A glutamate juts from a strand of the DUF7693 domain-containing protein of Pseudomonas, in a site that also holds leucines, histidines and arginines. The binder facing it is a nanobody (VHH). All structures and effects on binding described here are computed, reflecting a model's assessment of the predicted interface rather than any measurement.

Target sequence: MTALLTARDVCQRLREAALGVLMFNRSETPADTGLVAVDIEGWRLLLDVEGGRLHHCEQCRCPDGREWHFNSRYGTDPVNLLSTWELAQIENLLKH

Starting nanobody: EVQLVESGGGLVQAGGSLRLSCVASGIGANLYSMAWYRQPPGNERDWVATISTGGTKYADSVKGRFTVSRDNAKNTLYLQMNSLEPEDTATYYCWDILNQIWGQGTLVTVSS

In silico complex, binder last:
């Protein structure tokens, strides 16, 4: 029985990376896709980055197998739950 | 973990068509964000196409000739390749973007 991740779970993981509590690693993903794969201490996230700005979170999978994915344009996006400061920190991490 | 297996490659005449398949399996396998890449002999892997919740995108060199699709019931990603040219000769790979997993590849050879 696999429990699902919530948008708030994903937001919390991003928040901890923004605070510097957890290591944020950007994969050497080919840039052609517009999707940037990141690892936050074993949690894999796929982020939609457009024009240097973080647009939304496409997918997330944690090490225990729980998953989250963007359902629709009307679904809750973990990125929208971040404060302005937290968002800026993530966008800065994505530039490196 | 996730495994990807490509098939459908082979020898085809210029102007011909092929459909490649990529079957995803294993815990966490899904087709939400997938890409096709190709590696011409002696060259680096080149991006071909991406499928995600925002739709599909194609490299300029294949736009209008190649189509990506998926069948979630079969957990299979497809690449329909039409109007093939010798420059399309390559090993074709599917790529699970989230999990950073490559398939083993399937060779497509287009003869003139």
């Amino acid at each position: 029985m696999t429990a699902l991740l919530t948008a708030r779970d994903v937001c919390q993981r991003l928040r901890e990376a923004a605070l510097g509590v957890l290591m944020f690693n950007r994969s050497e993903t080919p840039a052609d896709t517009g999707l940037v794969a990141v690892d936050i201490e074993g949690w894999r996230l796929l982020l939609d980055v457009e024009g240097g700005r973080l647009h939304h979170c496409e997918q997330c999978r944690c090490p225990d197998g729980r998953e989250w994915h963007f359902n629709s344009r009307y679904g809750t996006d973990p990125v929208n739950l971040l404060s302005t400061w937290e968002l800026a920190q993530i966008e800065n991490l994505l530039k490196h | 973990e996730v495994q990807l297996v490509e098939s459908g490659g082979g020898l085809v005449q210029a102007g011909g068509s092929l459909r490649l398949s990529c079957v995803a399996s294993g815990i966490g396998a899904n087709l939400y964000s997938m890409a096709w890449y190709r590696q011409p002999p002696g060259n680096e892997r080149d991006w071909v196409a991406t499928i995600s919740t925002g739709g599909t995108k194609y490299a300029d060199s294949v736009k209008g000739r190649f189509t990506v699709s998926r069948d979630n019931a079969k957990n299979t990603l497809y690449l329909q390749m039409n109007s093939l040219e010798p420059e399309d000769t390559a090993t074709y790979y599917c790529w699970d973007i989230l999990n950073q997993i490559w398939g083993q590849g399937t060779l497509v050879t287009v003869s003139s």

Numbering runs sequentially along each chain, without an antibody scheme. The glutamate is the target's Glu58. Every edited residue belongs to the nanobody, and the partners it touches belong to the target. Each design is compared with the parent sequence, the best one so far.

## Design 1: positions 53 and 100

This design has lysine in place of Thr53, which hydrogen-bonds to Glu58 from CDR2, and threonine in place of Gln100, which rests against Ala37 from CDR3. It underperforms in silico. Lys53 keeps only the backbone hydrogen bond, and Thr100 leaves Ala37. Either loss could be responsible.

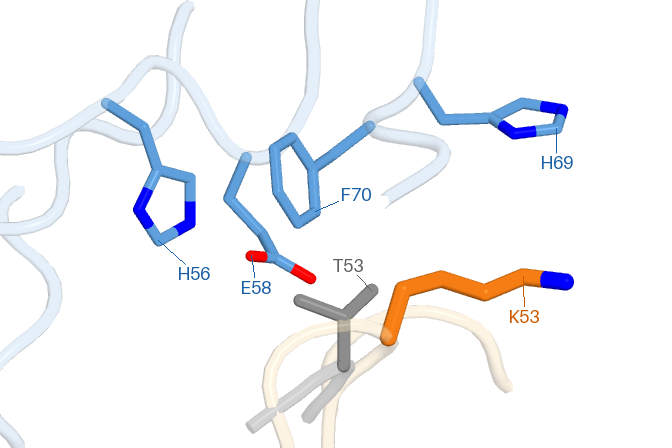
Lysine in place of Thr53 near Glu58 and His69, with the old side chain gray, the new one orange and target residues blue. Only one of the repeated predictions is pictured each time, with dashes for its possible hydrogen bonds; the description keeps to bonds found in a majority of the models.

## Design 2: position 98

CDR3 takes isoleucine in place of Leu98, which lies against Arg44, Leu45, Leu46 and Gln59. The prediction is essentially unchanged. Ile98 trades Leu45 for Cys60 and makes a backbone hydrogen bond to Arg44, suggesting that either hydrophobic shape fits.

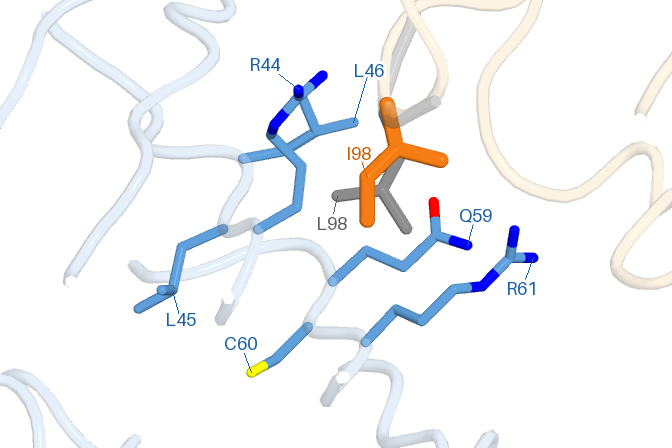
Isoleucine in place of Leu98, with Arg44, Leu46 and Gln59.

## Design 3: position 33

The edit is proline in place of Ser33, a CDR1 residue hydrogen-bonded to Glu58 and Gln59. The predicted effect is strongly negative. The model cannot place this nanobody reliably, so contacts offer no explanation, though proline's rigid ring may distort the backbone.

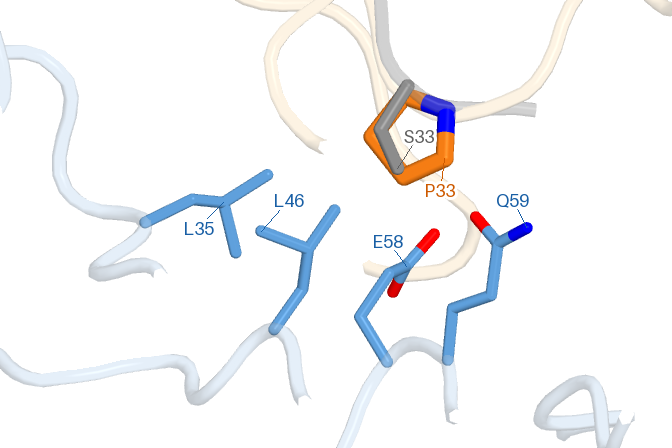
Proline in place of Ser33, with Glu58 and Gln59.

## Design 4: position 97

Here CDR3 has tyrosine in place of Ile97, which touches Leu35 and Leu46. The design outperforms in silico and becomes the parent sequence. Tyr97 keeps both leucines and reaches Asp32, probably because its ring covers the hydrophobic patch while its polar tip suits the neighboring loop.

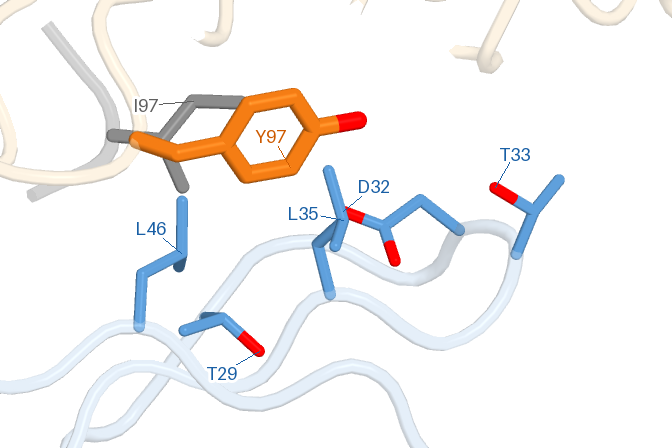
Tyrosine in place of Ile97, with Asp32, Leu35 and Leu46.

## Design 5: positions 32 and 97

Histidine in place of Tyr32, which leans on Gln59 and His69 from CDR1, accompanies glutamine in place of Tyr97, which covers Asp32 and the two leucines. Together they have a negative predicted effect. His32 hydrogen-bonds to Glu58 and Gln97 to Thr33, but the nanobody's Ser33 loses its bond to Glu58. Polar glutamine may suit the leucines poorly, although neither edit is isolated.

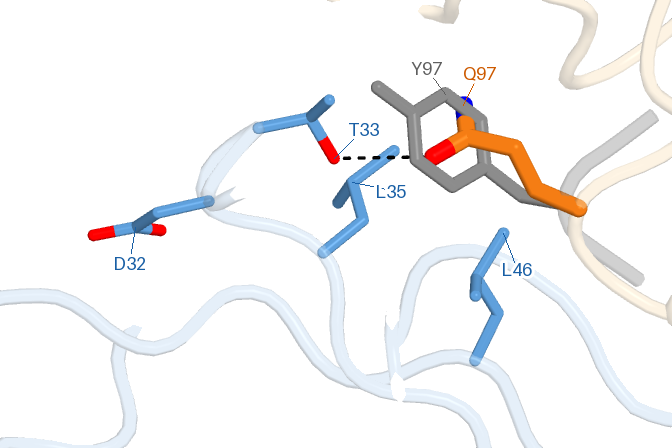
Glutamine in place of Tyr97, with Thr33, Leu35 and Leu46.

## Design 6: position 99

This edit puts glutamine in place of Asn99, a CDR3 residue hydrogen-bonded to Arg61. The design performs on par with the parent sequence in silico. Gln99 only grazes Arg44 and Arg61, so the lost bond appears to matter little.

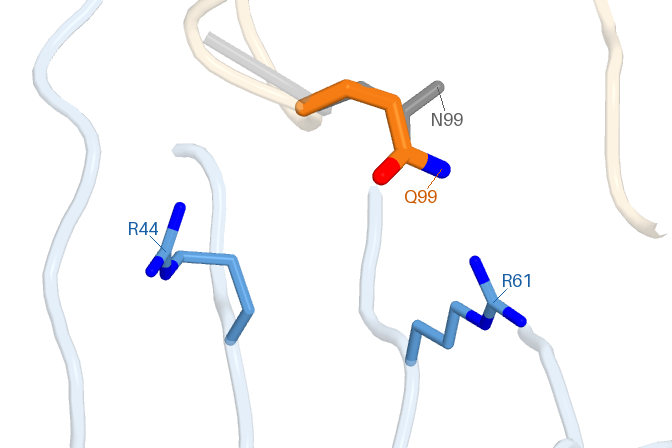
Glutamine in place of Asn99, with Arg44 and Arg61.

## Design 7: positions 32 and 33

Arginine in place of Tyr32, the partner of Gln59 and His69, comes with alanine in place of Ser33, which bonds to Glu58 and Gln59. The predicted effect is neutral. Arg32 spans both of tyrosine's partners and hydrogen-bonds to His69, while Ala33 makes little contact. Serine's bonds may be dispensable, or arginine may compensate.

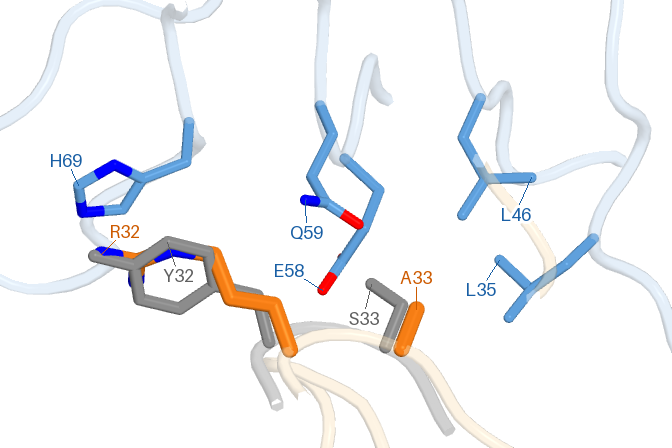
Arginine in place of Tyr32 and alanine in place of Ser33, with Glu58, Gln59 and His69.

## Design 8: positions 32 and 99

The edits are aspartate in place of Tyr32, beside Gln59 and His69, and serine in place of Asn99, which bonds to Arg61. In silico, the pair underperforms. The nanobody's Asp32 touches Gln59 and hydrogen-bonds to His69, while Ser99 loses Arg61. Since that loss was tolerated in design 6, the short, acidic aspartate is the likelier cause.

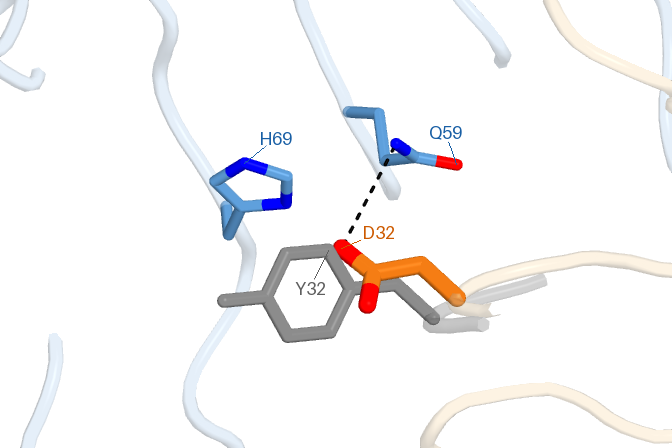
Aspartate in place of Tyr32, with Gln59 and His69.

## Design 9: positions 54 and 98

Valine in place of Gly54, which scarcely meets Glu58 and Ser72 from CDR2, joins phenylalanine in place of Leu98, now against Arg44, Gln59 and Arg61. The predicted effect is positive, and both edits enter the parent sequence. Val54 nestles against His56 and Phe70, while Phe98 adds Leu45, Leu46 and Cys60. Either could help by burying more nonpolar surface.

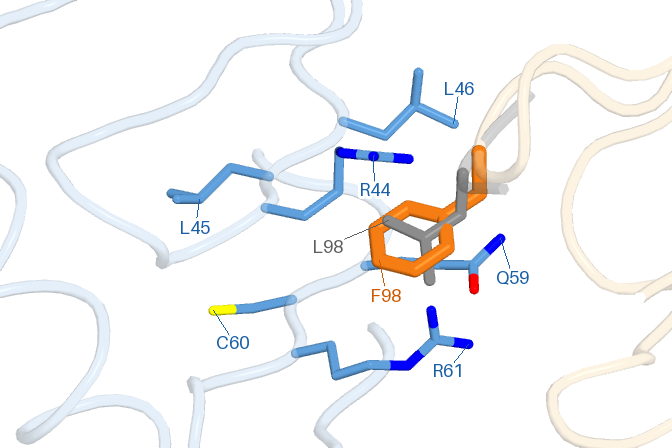
Phenylalanine in place of Leu98, with Arg44, Leu45, Leu46, Gln59, Cys60 and Arg61.

## Design 10: position 33

This design carries glutamate in place of Ser33, the hydrogen-bond partner of Glu58 and Gln59. It underperforms by a wide margin in silico. Glu33 still bonds to Gln59 but sits close to the like-charged Glu58, which loses hydrogen bonds to the nanobody's Ser52 and Thr53. Repulsion and crowding are the probable causes.

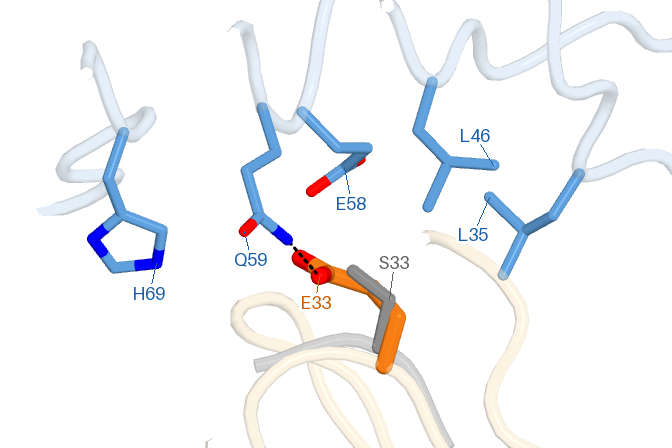
Glutamate in place of Ser33, with Leu35, Leu46, Glu58 and Gln59.

## Design 11: position 98

The edit is tyrosine in place of Phe98, whose ring contacts Arg44 through Leu46 and Gln59 through Arg61. Its predicted effect is negative. Tyr98 hydrogen-bonds to the backbone of Arg44 and Arg61 but no longer packs against Cys60 or Arg61. Accommodating the hydroxyl seems to cost more than those bonds return.

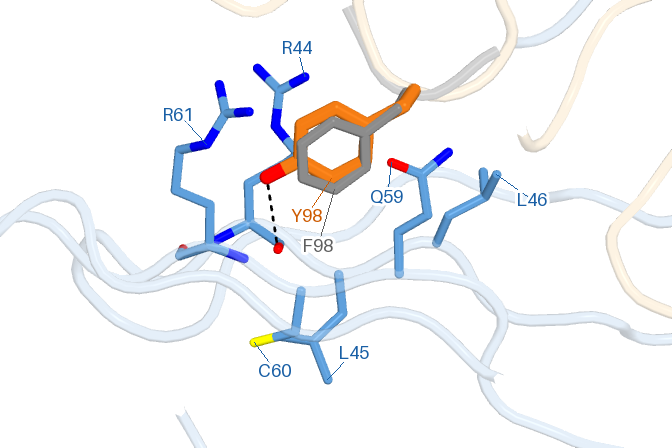
Tyrosine in place of Phe98, with Arg44, Cys60 and Arg61.

## Design 12: position 98

Leucine returns in place of Phe98, which spans those same two strands. The prediction holds steady, and the parent sequence keeps phenylalanine. Leu98 gives up Leu45 and Cys60 at no evident cost, pointing to Val54 as the main source of the gain in design 9.

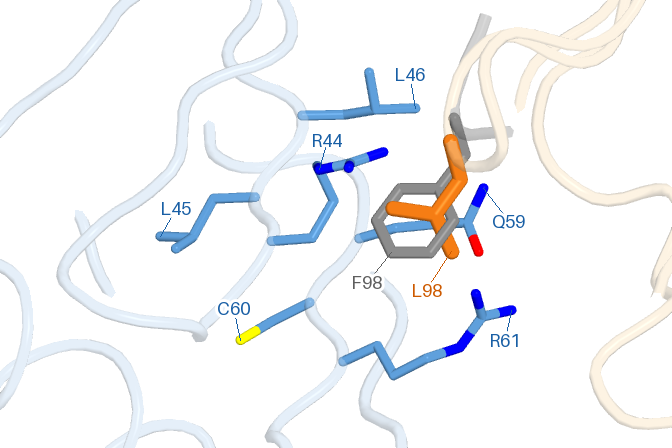
Leucine in place of Phe98, with Arg44, Leu46, Gln59 and Arg61.

## Design 13: position 100

CDR3 receives leucine in place of Gln100, which rests on Ala37. This design outperforms the parent sequence in silico and replaces it. Leu100 touches the same alanine, so the contacts alone do not explain the gain. A nonpolar side chain may simply match alanine's methyl group better.

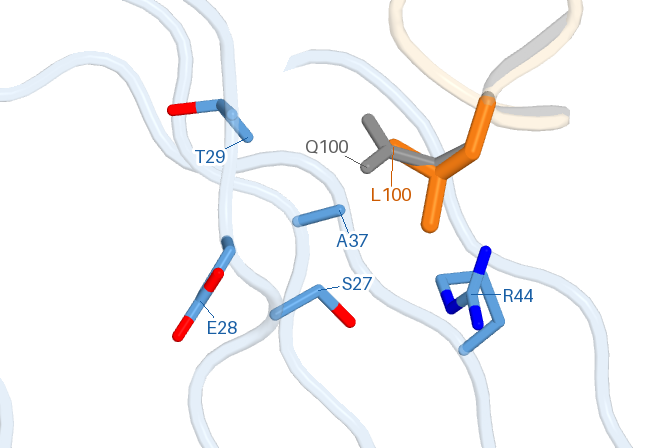
Leucine in place of Gln100, with Ala37 and Arg44.

## Design 14: position 32

Here the nanobody has asparagine in place of Tyr32, which lies across Gln59 and His69. The predicted effect is negative. Asn32 hydrogen-bonds to His69 but loses the packing, and the nanobody's Asn30 and Ser33 both lose their bonds to Gln59. A larger side chain may be needed to seat CDR1.

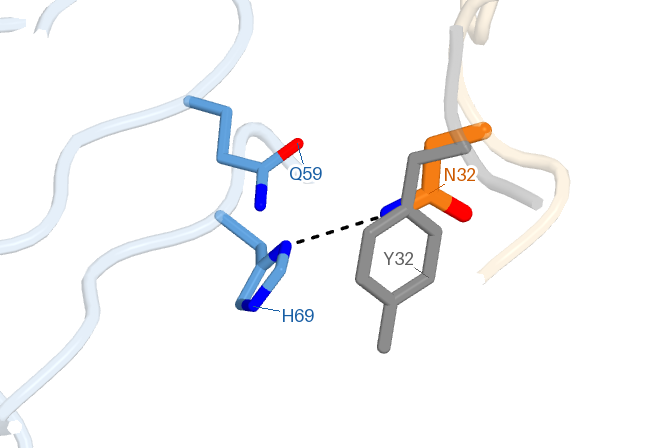
Asparagine in place of Tyr32, with Gln59 and His69.

## Design 15: position 99

This edit places alanine in place of Asn99, the partner of Arg61. It makes no appreciable difference in silico. Ala99 merely brushes Arg44, again suggesting that the hydrogen bond contributes little.

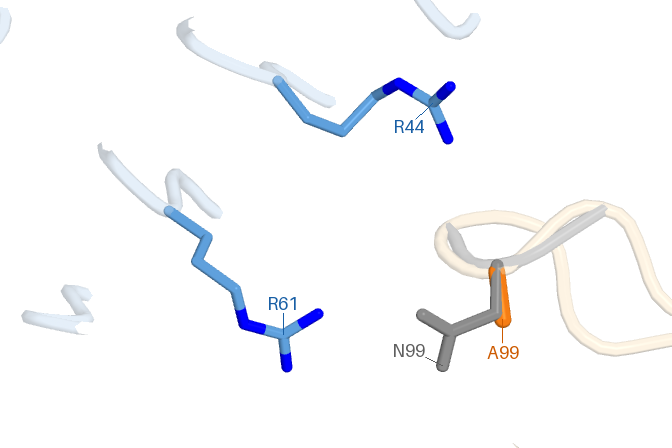
Alanine in place of Asn99, with Arg44 and Arg61.

## Design 16: positions 52 and 98

Lysine in place of Ser52, a CDR2 residue in light contact with Leu35 and Glu58, is combined with leucine in place of Phe98, which spans the Arg44 and Gln59 strands. The design underperforms in silico. Lys52 forms a salt bridge with Asp48, but the nanobody's Asn30 loses Gln59, Val54 loses His56 and Leu100 loses Ala37. Because Leu98 alone was neutral, the long lysine probably shifts the fit.

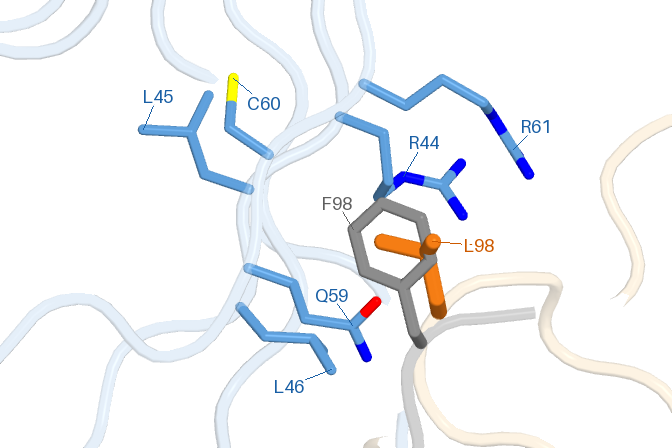
Leucine in place of Phe98, with Arg44, Leu46 and Gln59.

## What this target wants

The best sequence is design 13, which carries Val54, Tyr97, Phe98 and Leu100. It far outperforms the starting nanobody in silico, with a confidently predicted interface.

Final nanobody: EVQLVESGGGLVQAGGSLRLSCVASGIGANLYSMAWYRQPPGNERDWVATISTVGTKYADSVKGRFTVSRDNAKNTLYLQMNSLEPEDTATYYCWDYFNLIWGQGTLVTVSS

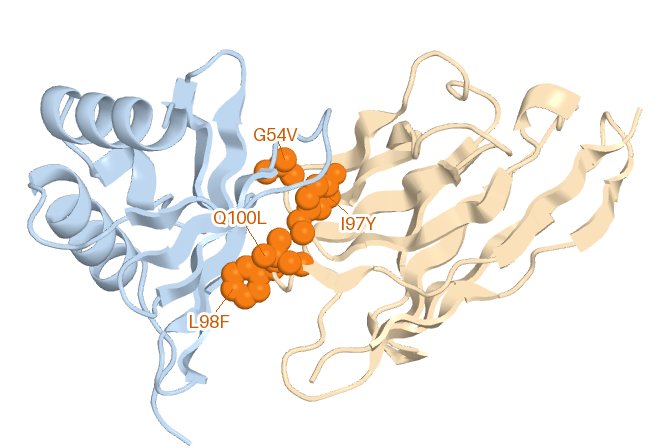
The final complex, with the target pale blue, the nanobody pale orange and side chains that differ from the start as orange spheres.

The predictions favor a polar center surrounded by nonpolar packing. At the center, the nanobody's Ser33 and Thr53 hydrogen-bond to the target's Glu58. Position 33 does best small and uncharged, while position 32 seems to need a large side chain, such as tyrosine, across Gln59 and His69.

Around that center, the predictions favor valine at 54 against His56 and Phe70, tyrosine at 97 over Leu35 and Leu46, phenylalanine or leucine at 98 between Arg44 and Gln59, and leucine at 100 on Ala37. Position 99 is permissive. They disfavor proline or glutamate at 33, asparagine at 32, tyrosine at 98 and, less certainly, aspartate at 32 and lysine at 52. An added hydrogen bond or salt bridge rarely appears to repay lost packing on this surface.